# Antibody Fv variants against transcription elongation factor Spt4

The target is transcription elongation factor Spt4 from Thermoprotei.

Target sequence: MVRKVPVASSRAFKACKNCRYLVPVHESRCPNCGSSDFVEEWSGMVIILSPERSKVAKALGITKPGRYALQLGPT

Starting Fv, with heavy (HC) and light (LC) chains each numbered sequentially: VH: QVQLKQSGPGLVQPSQSLSITCTVSGFSLTSYNVHWVRQSPGKGLEWLGVIFSDGGTLYNTPFTSRLSINKDNSKSQVFFKMNSLQSNDTAIYYCARGWDKGGAAFAYWGQGTLVTVSA VL: DILLTQSPVILSVSPGERVSFSCRASQSIFLTLHWYQQRTNGSPRLLIKYASTLMSGIPSRFSGSGSGTDFTLSINSVESEDIADYYCQQDESYPFTFGAGTKLELK

A model of the two together, with the target as the first chain:
């Protein structure tokens, strides 16, 4: 039997519209780029540990380790 | 070779304003953020605020009413101004740049400006 | 605000000993913790970014580990040039914050 530990729900985070960084919903500014423009609906999370060695990070222009949304908005 | 060079006054009277210019080279202010950090005996290292590559700013809460950061991209200059200085504002003031365009792992520091607020 | 608590305040060691510096965050900061060395009269020098990534030009005797709330900087064999203050700093959440520092001194 595999026990799954709950992770923070997607409702705990919002996505920076400018850089995709996932930010707690109470934050007013993105810690990565400083934008105040967020979307609360997002889907897909990628966790980047080493942006310099990650093809996903390079494709998305990511330079800071963290949690990033793959898709922004309702669609 | 990334450099940040600071100028500005060292001795300030109480209630006066502090102005420091950080002149940068080796990178563009349209590509990187510039942060301000001070170091004092009472509070150690304190992050004061940032001017982002797009010109937006964010200040640490205690300083929002008296801190202003501006820049001139074409002159590669960042301007720090803080009003209403008191004795506990005596510190070394630094401008700093992160290693990456988005982060704040401060790989590059100005030489520091010692600011003494005398009675 | 995220509080970074560094311990101990002072480390006194002999040359060649291994030392560890502790930094604990008041809430999870993932990997977004950086370590600095500051020698007398110098600006801070970035040693390690993002918990464990050693900066270019920093001796390999320095290493970092940890994630979440507990982070460690280690020097596996202390040299006299390592006498300095050491600070941790987070950029996970505004305002960005620093620890109060740990002083390394030789016996």
């Amino acid at each position: 039997m595999v026990r799954k530990v709950p992770v923070a729900s997607s409702r705990a985070f919002k996505a920076c519209k400018n850089c995709r960084y996932l930010v707690p919903v109470h934050e007013s500014r993105c810690p990565n780029c400083g934008s105040s423009d967020f979307v609360e609906e997002w889907s897909g999370m990628v966790i980047i540990l080493s942006p310099e060695r990650s093809k996903v990070a390079k494709a998305l222009g990511i330079t800071k380790p963290g949690r990033y949304a793959l898709q922004l908005g309702p669609t | 070779q990334v450099q940040l060079k600071q100028s500005g006054p060292g001795l300030v009277q109480p209630s006066q304003s502090l102005s420091i210019t950080c002149t940068v080279s080796g990178f563009s202010l349209t590509s990187y953020n510039v942060h301000w950090v001070r170091q004092s005996p009472g509070k150690g290292l304190e992050w004061l605020g940032v001017i982002f590559s797009d010109g937006g700013t964010l200040y640490n809460t205690p300083f929002t009413s008296r801190l202003s950061i501006n820049k001139d991209n074409s002159k590669s200059q960042v301007f720090f101004k803080m009003n209403s200085l008191q004795s506990n504002d005596t510190a070394i003031y630094y401008c700093a740049r992160g290693w990456d365009k988005g982060g704040a792992a401060f790989a590059y520091w100005g030489q520091g400006t010692l600011v003494t607020v005398s009675a | 605000d995220i509080l970074l608590t560094q311990s101990p305040v002072i480390l006194s060691v002999s040359p060649g000993e291994r030392v560890s510096f502790s930094c604990r965050a008041s809430q999870s900061i993932f990997l977004t913790l950086h370590w600095y060395q500051q020698r007398t009269n110098g600006s801070p020098r970035l040693l390690i970014k993002y918990a464990s990534t050693l900066m270019s030009g920093i001796p390999s005797r320095f290493s970092g580990s940890g994630s979440g709330t507990d982070f460690t900087l280690s020097i596996n064999s202390v040299e006299s040039e390592d006498i300095a203050d050491y600070y941790c700093q987070q950029d996970e959440s505004y305002p960005f914050t620093f620890g109060a520092g740990t002083k390394l001194e030789l016996k």

All structures and outcomes described here are predicted by computation, and none has been checked by experiment.

## 1. Mutant LC S93H

LC S93, in CDR-L3, forms a hydrogen bond with target E27. With LC S93H, the binder is predicted to rank alongside the parent sequence. The histidine gives up the bond and rests against target P24 instead, so one modest contact may simply compensate for the other. The edit is not kept.

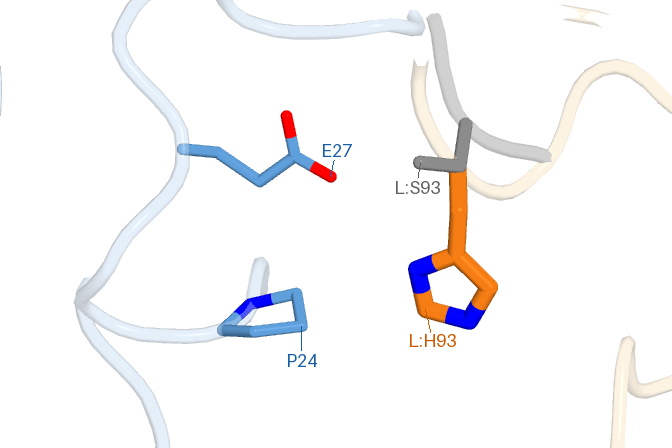
LC S93H is shown with target P24 and E27, with the old side chain in gray, the new one in orange and target residues in blue. Each close-up shows one of several predicted models, with close polar atoms joined by dashes; the text counts only contacts that most of the models share.

## 2. Mutant HC A105E

HC A105 lies in CDR-H3 and makes no lasting contact with the target. Where HC A105E is made, the binder's predicted affinity climbs.

The glutamate makes no lasting contact either, but the interface shifts elsewhere. LC F96 now meets target P31, while LC D91 loses both its salt bridge and its backbone hydrogen bond to target K64. The benefit may be indirect, through the way the loops settle, although the contacts do not establish a cause. This mutant becomes the parent sequence.

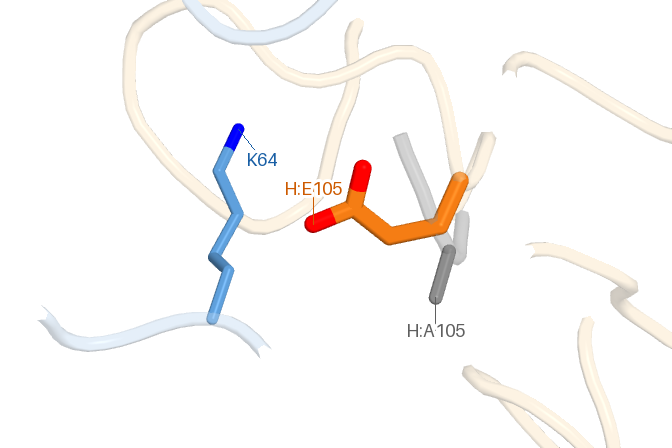
HC A105E is shown with target K64.

## 3. Mutant HC G56W

HC G56, in CDR-H2, only grazes target R29. Taken on its own, HC G56W appears to disfavor binding strongly in the prediction. The mutant cannot be placed reliably on the target, so no new contacts can be assigned. The indole may be too large for the space beside target R29, or the loop may need a backbone conformation that glycine adopts most easily. The edit is discarded.

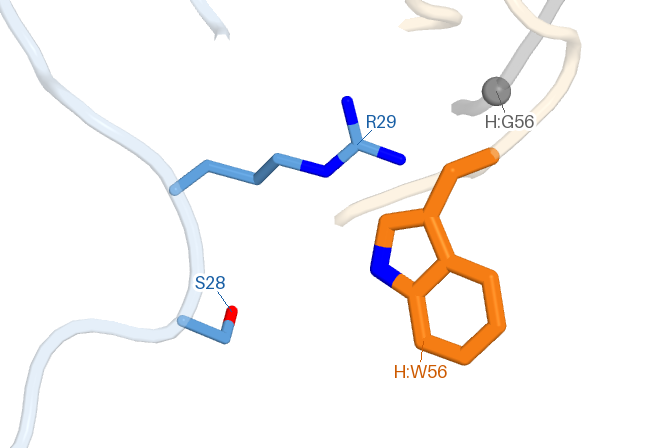
HC G56W is shown with target S28 and R29.

## 4. Mutant HC F52N with LC Y94F

HC F52, in CDR-H2, lies against target R29 and G34. LC Y94, in CDR-L3, covers target R29, C30 and P31 and forms a hydrogen bond with the backbone of C30. It would seem that HC F52N and LC Y94F together leave predicted affinity far lower.

No dependable binding arrangement emerges. Asparagine removes an aromatic surface, and phenylalanine lacks the hydroxyl that presumably makes the hydrogen bond. Both changes could loosen the hold on the same target loop, but their effects cannot be separated. Neither edit is kept.

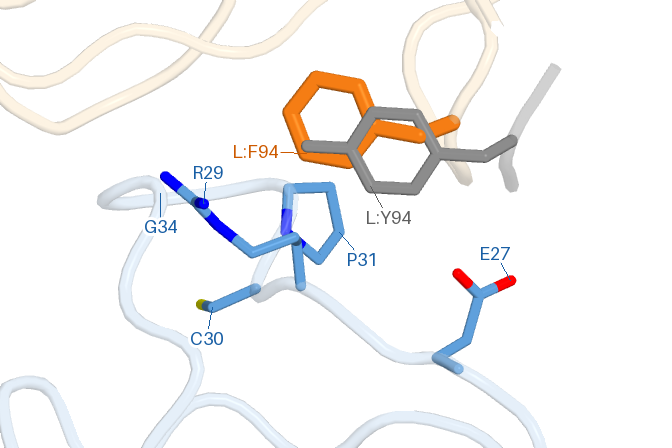
LC Y94F is shown with target E27, R29, C30, P31 and G34.

## 5. Mutant HC N33H with HC F106W

HC N33, in CDR-H1, brushes target C33, while HC F106, in CDR-H3, has no consistent contact with the target. If HC N33H and HC F106W were made, binding would probably be improved, according to the prediction.

HC H33 forms a hydrogen bond with the backbone of target C33 and sits against target G34. An imidazole suits such a site because it offers both a polar nitrogen and a flat face to exposed main chain. HC W106 remains out of contact, but it could help by supporting the loop, so neither edit can take sole credit. Both enter the parent sequence.

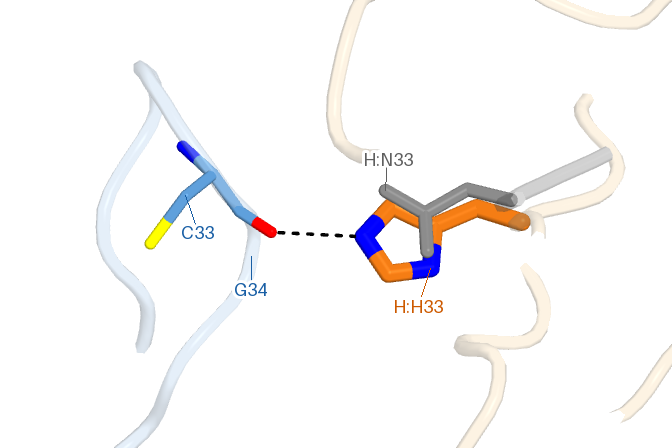
HC N33H is shown with target C33 and G34.

## 6. Mutant LC D91S

In the current parent sequence, LC D91 of CDR-L3 makes only glancing contact with target P31. With LC D91S, the binder is predicted to rank above the parent sequence.

The serine has the same marginal contact, so no new interaction explains the gain. The aspartate had already lost its salt bridge to target K64, and removing an unpaired charge may lower the cost of shedding water at the interface. The edit is carried forward.

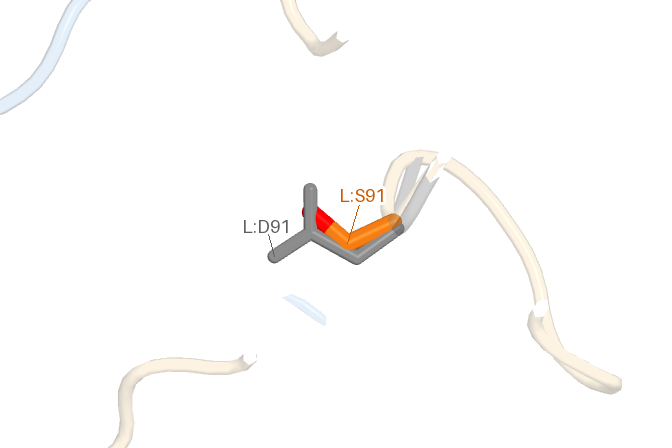
LC D91S is shown, with no target residue near enough to be drawn.

## 7. Mutant LC Y50N with LC E92D

LC Y50, in CDR-L2, rests on target K64 and P65. LC E92, in CDR-L3, lies against target Y21, forms a hydrogen bond with it and makes a salt bridge with target R67. Where LC Y50N and LC E92D are made, predicted affinity falls sharply.

LC N50 still reaches target P65 but no longer K64. LC D92 keeps both polar interactions but loses the close fit against target Y21. The two shorter side chains thus cover less of the target, which plausibly accounts for the drop, though the share of each is unknown. The parent sequence stands.

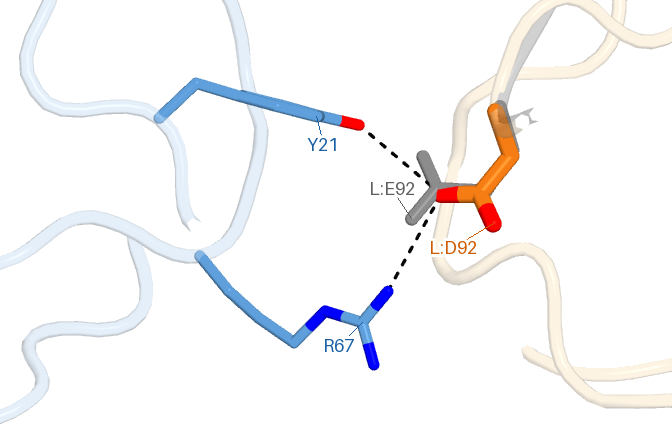
LC E92D is shown with target Y21 and R67.

## 8. Mutant HC D100E

HC D100, in CDR-H3, sits against target K64. Taken on its own, HC D100E appears to be binding-neutral in the prediction. The longer glutamate keeps that contact and adds a hydrogen bond to target T63. The bond may be worth little because it replaces bonds to water and restrains a more flexible side chain. The aspartate is retained.

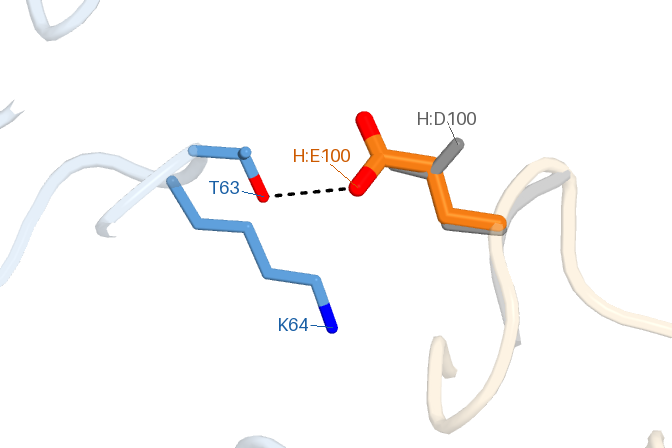
HC D100E is shown with target T63 and K64.

## 9. Mutant LC S91A

LC S91 is at the limit of contact with target P31. It would seem that LC S91A leaves predicted affinity where it was. Alanine approaches the proline just as loosely, which suggests that the serine hydroxyl contributes little. This fits the idea that the earlier gain at this position came from removing the carboxylate. The serine stays.

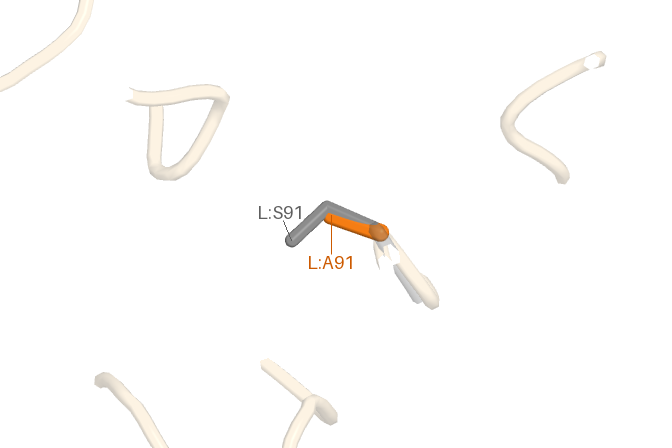
LC S91A is shown, with no target residue within drawing range.

## 10. Mutant LC F30Y

LC F30, in CDR-L1, nestles against a largely nonpolar patch formed by target I47, L49, P65 and G66. If LC F30Y were made, binding would be expected to be compromised.

The tyrosine leaves the patch, lying against target R67 and forming a hydrogen bond with it, while LC E92 loses its salt bridge to that arginine. The hydroxyl probably fits poorly in the nonpolar site, and its new bond seems not to repay the contacts that are lost. The edit is dropped.

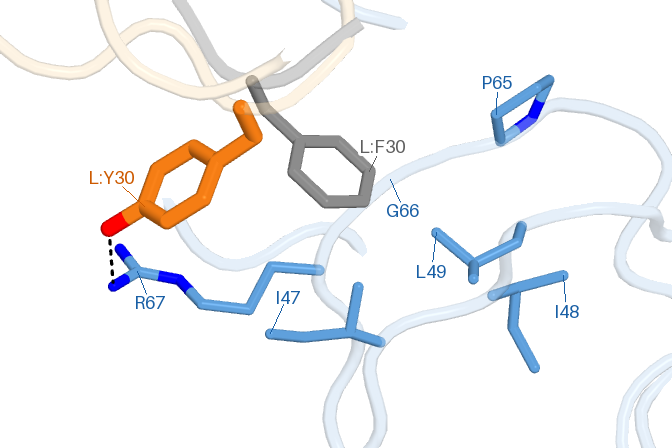
LC F30Y is shown with target I47, I48, L49, P65, G66 and R67.

## 11. Mutant HC H33S with LC T32M

HC H33 forms a hydrogen bond with the backbone of target C33 and contacts target G34. LC T32, in CDR-L1, just skims target Y21. With HC H33S and LC T32M, the binder is predicted to rank below the parent sequence.

HC S33 no longer holds any target residue, probably because it is too short, whereas LC M32 makes fuller contact with target Y21. The result is consistent with a useful role for the histidine, but the methionine could carry a cost of its own. Neither edit is adopted.

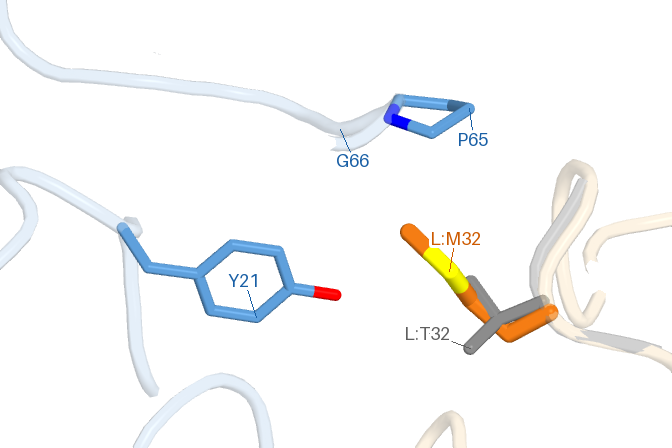
LC T32M is shown with target Y21, P65 and G66.

## 12. Mutant LC M55A

LC M55 belongs to CDR-L2 and does not persistently touch the target. Where LC M55A is made, the binder's predicted affinity is preserved. The alanine is likewise out of contact, and the longer side chain is apparently not needed to support the binding residues. The parent sequence is unchanged.

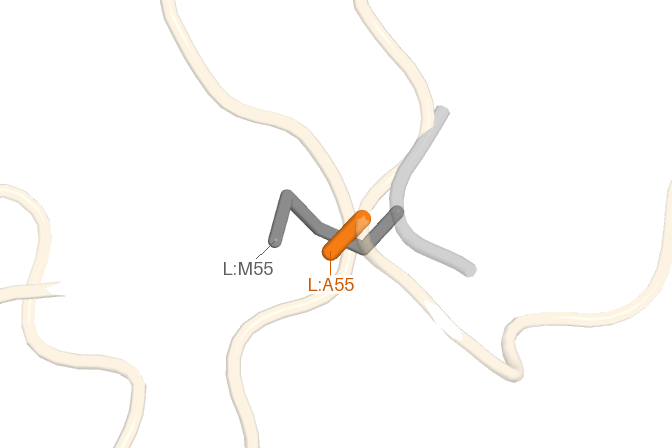
LC M55A is shown, with no target residue close enough to appear.

## 13. Mutant LC Y50F

LC Y50 lays its side chain across target K64 and P65. Taken on its own, LC Y50F appears to make no real difference to predicted binding. Phenylalanine keeps both contacts, suggesting that the ring, which suits a proline and the aliphatic part of a lysine, matters more than the hydroxyl. This agrees with the loss of the K64 contact with asparagine in mutant 7. The tyrosine is retained.

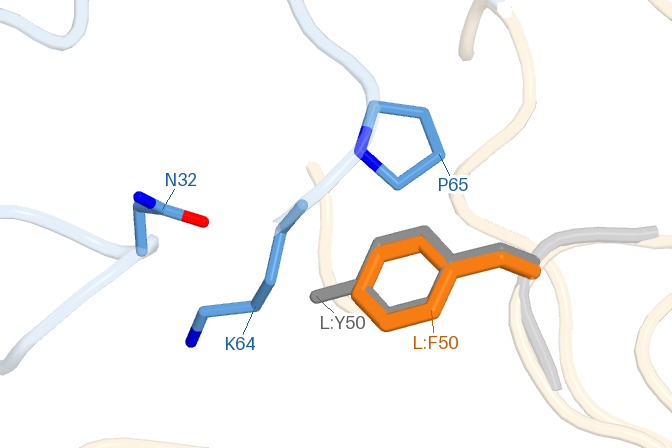
LC Y50F is shown with target N32, K64 and P65.

## 14. Mutant LC S91W

LC S91 makes only faint contact with target P31, a residue that LC F96 also touches. It would seem that LC S91W leaves predicted affinity lower.

The tryptophan presses against target P31 and N32, but LC F96 loses its contact with P31. The large ring probably crowds the site and displaces an existing interaction. Of the residues tried here, small uncharged serine and alanine fare better than charged aspartate or bulky tryptophan. The edit is not carried forward.

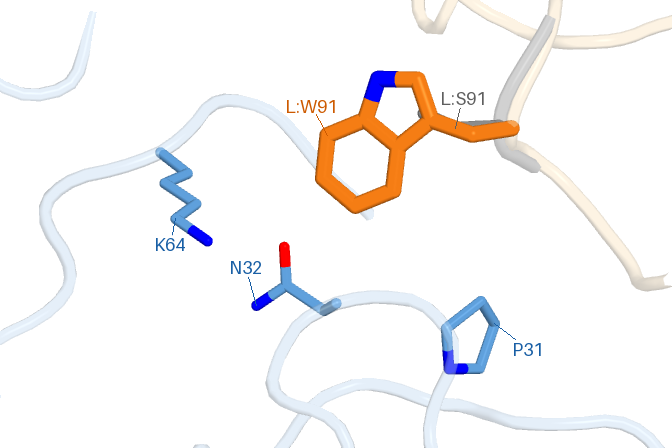
LC S91W is shown with target P31, N32 and K64, with the old binder superimposed on the new pose.

## 15. Mutant HC D54N with HC G103T

HC D54, in CDR-H2, forms a salt bridge with target R29, and HC G103, in CDR-H3, lightly touches target K64. If HC D54N and HC G103T were made, binding would be expected to be severely compromised.

The neutral HC N54 loses the salt bridge and only grazes target R29, while HC T103 sits against target K64. Elsewhere, HC K101 gains a backbone hydrogen bond to target K64, and LC Y94 gains both a backbone hydrogen bond and close contact with target E27. The lost charge pair may outweigh these additions, or the threonine may distort CDR-H3, and this mutant cannot distinguish the two. Both edits are discarded.

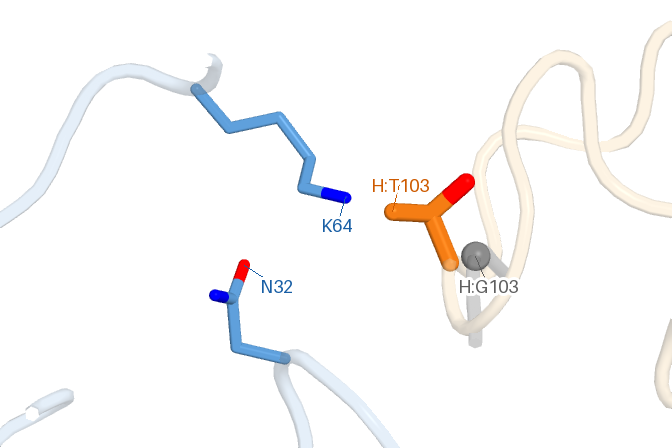
HC G103T is shown with target N32 and K64.

## 16. Mutant HC F52Y

HC F52 presents its ring to target R29 and G34. With HC F52Y, the binder is predicted to rank level with the parent sequence. Tyrosine keeps both contacts, so the site seems to accept an aromatic ring with or without a hydroxyl, unlike the site around LC F30. The phenylalanine stays.

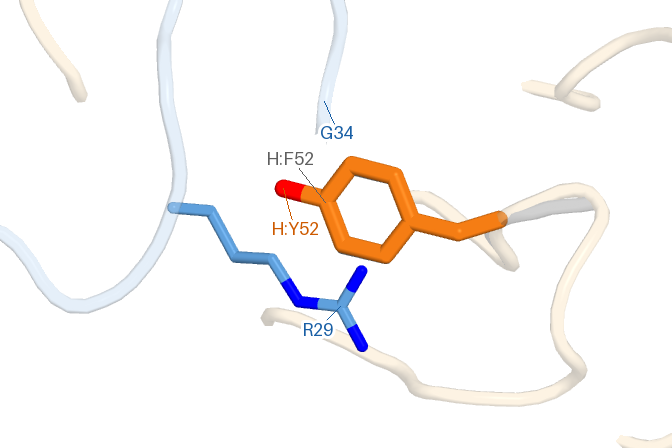
HC F52Y is shown with target R29 and G34.

## Final design and target preferences

The best design overall is mutant 6, which carries HC N33H, HC A105E, HC F106W and LC D91S. It is predicted to bind far better than the starting Fv, and its interface is modelled with confidence.

Final sequence: VH: QVQLKQSGPGLVQPSQSLSITCTVSGFSLTSYHVHWVRQSPGKGLEWLGVIFSDGGTLYNTPFTSRLSINKDNSKSQVFFKMNSLQSNDTAIYYCARGWDKGGAEWAYWGQGTLVTVSA VL: DILLTQSPVILSVSPGERVSFSCRASQSIFLTLHWYQQRTNGSPRLLIKYASTLMSGIPSRFSGSGSGTDFTLSINSVESEDIADYYCQQSESYPFTFGAGTKLELK

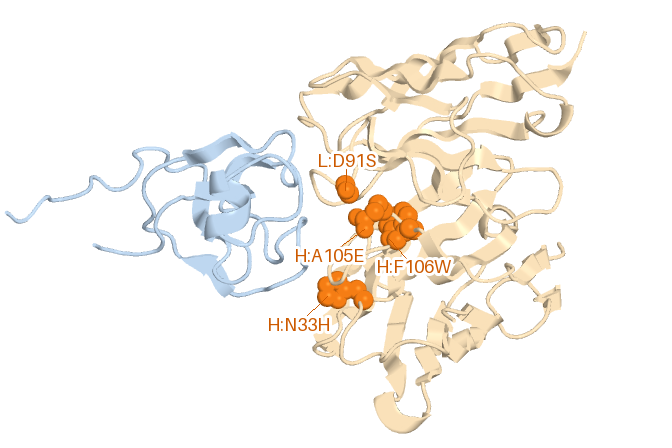
The final complex is shown with the target in pale blue, the binder in pale orange and the side chains that differ from the start as orange spheres.

Along the target loop from E27 to G34, the predictions favor flat rings and polar groups that reach the backbone. HC 52 takes phenylalanine or tyrosine against target R29 and G34, and LC F96 covers target P31. HC H33 and LC Y94 bond to the main chain of target C33 and C30, respectively, while HC D54 pairs with target R29. Support for keeping HC H33, HC D54 and LC Y94 comes from their contacts and from paired edits, so their individual weights remain uncertain.

On the neighboring surface, the predictions favor phenylalanine at LC 30 for the patch of target I47, L49, P65 and G66, with LC L31 beside it on L49 and P65. LC 50 takes either phenylalanine or tyrosine over target K64 and P65, and glutamate at LC 92 engages both target Y21 and R67. LC 91 is best small and uncharged. Glutamate is preferred to alanine at HC 105 despite making no direct contact, while LC 55, LC 93 and HC 100 tolerate the substitutions tried.

The predictions disfavor tryptophan at HC 56 or LC 91, aspartate at LC 91 once it lacks a partner, and a hydroxyl on the ring at LC 30. They also disfavor the paired edits that shorten or neutralize contacting side chains. On this target, an added contact is not predicted to help when it comes at the expense of an established one.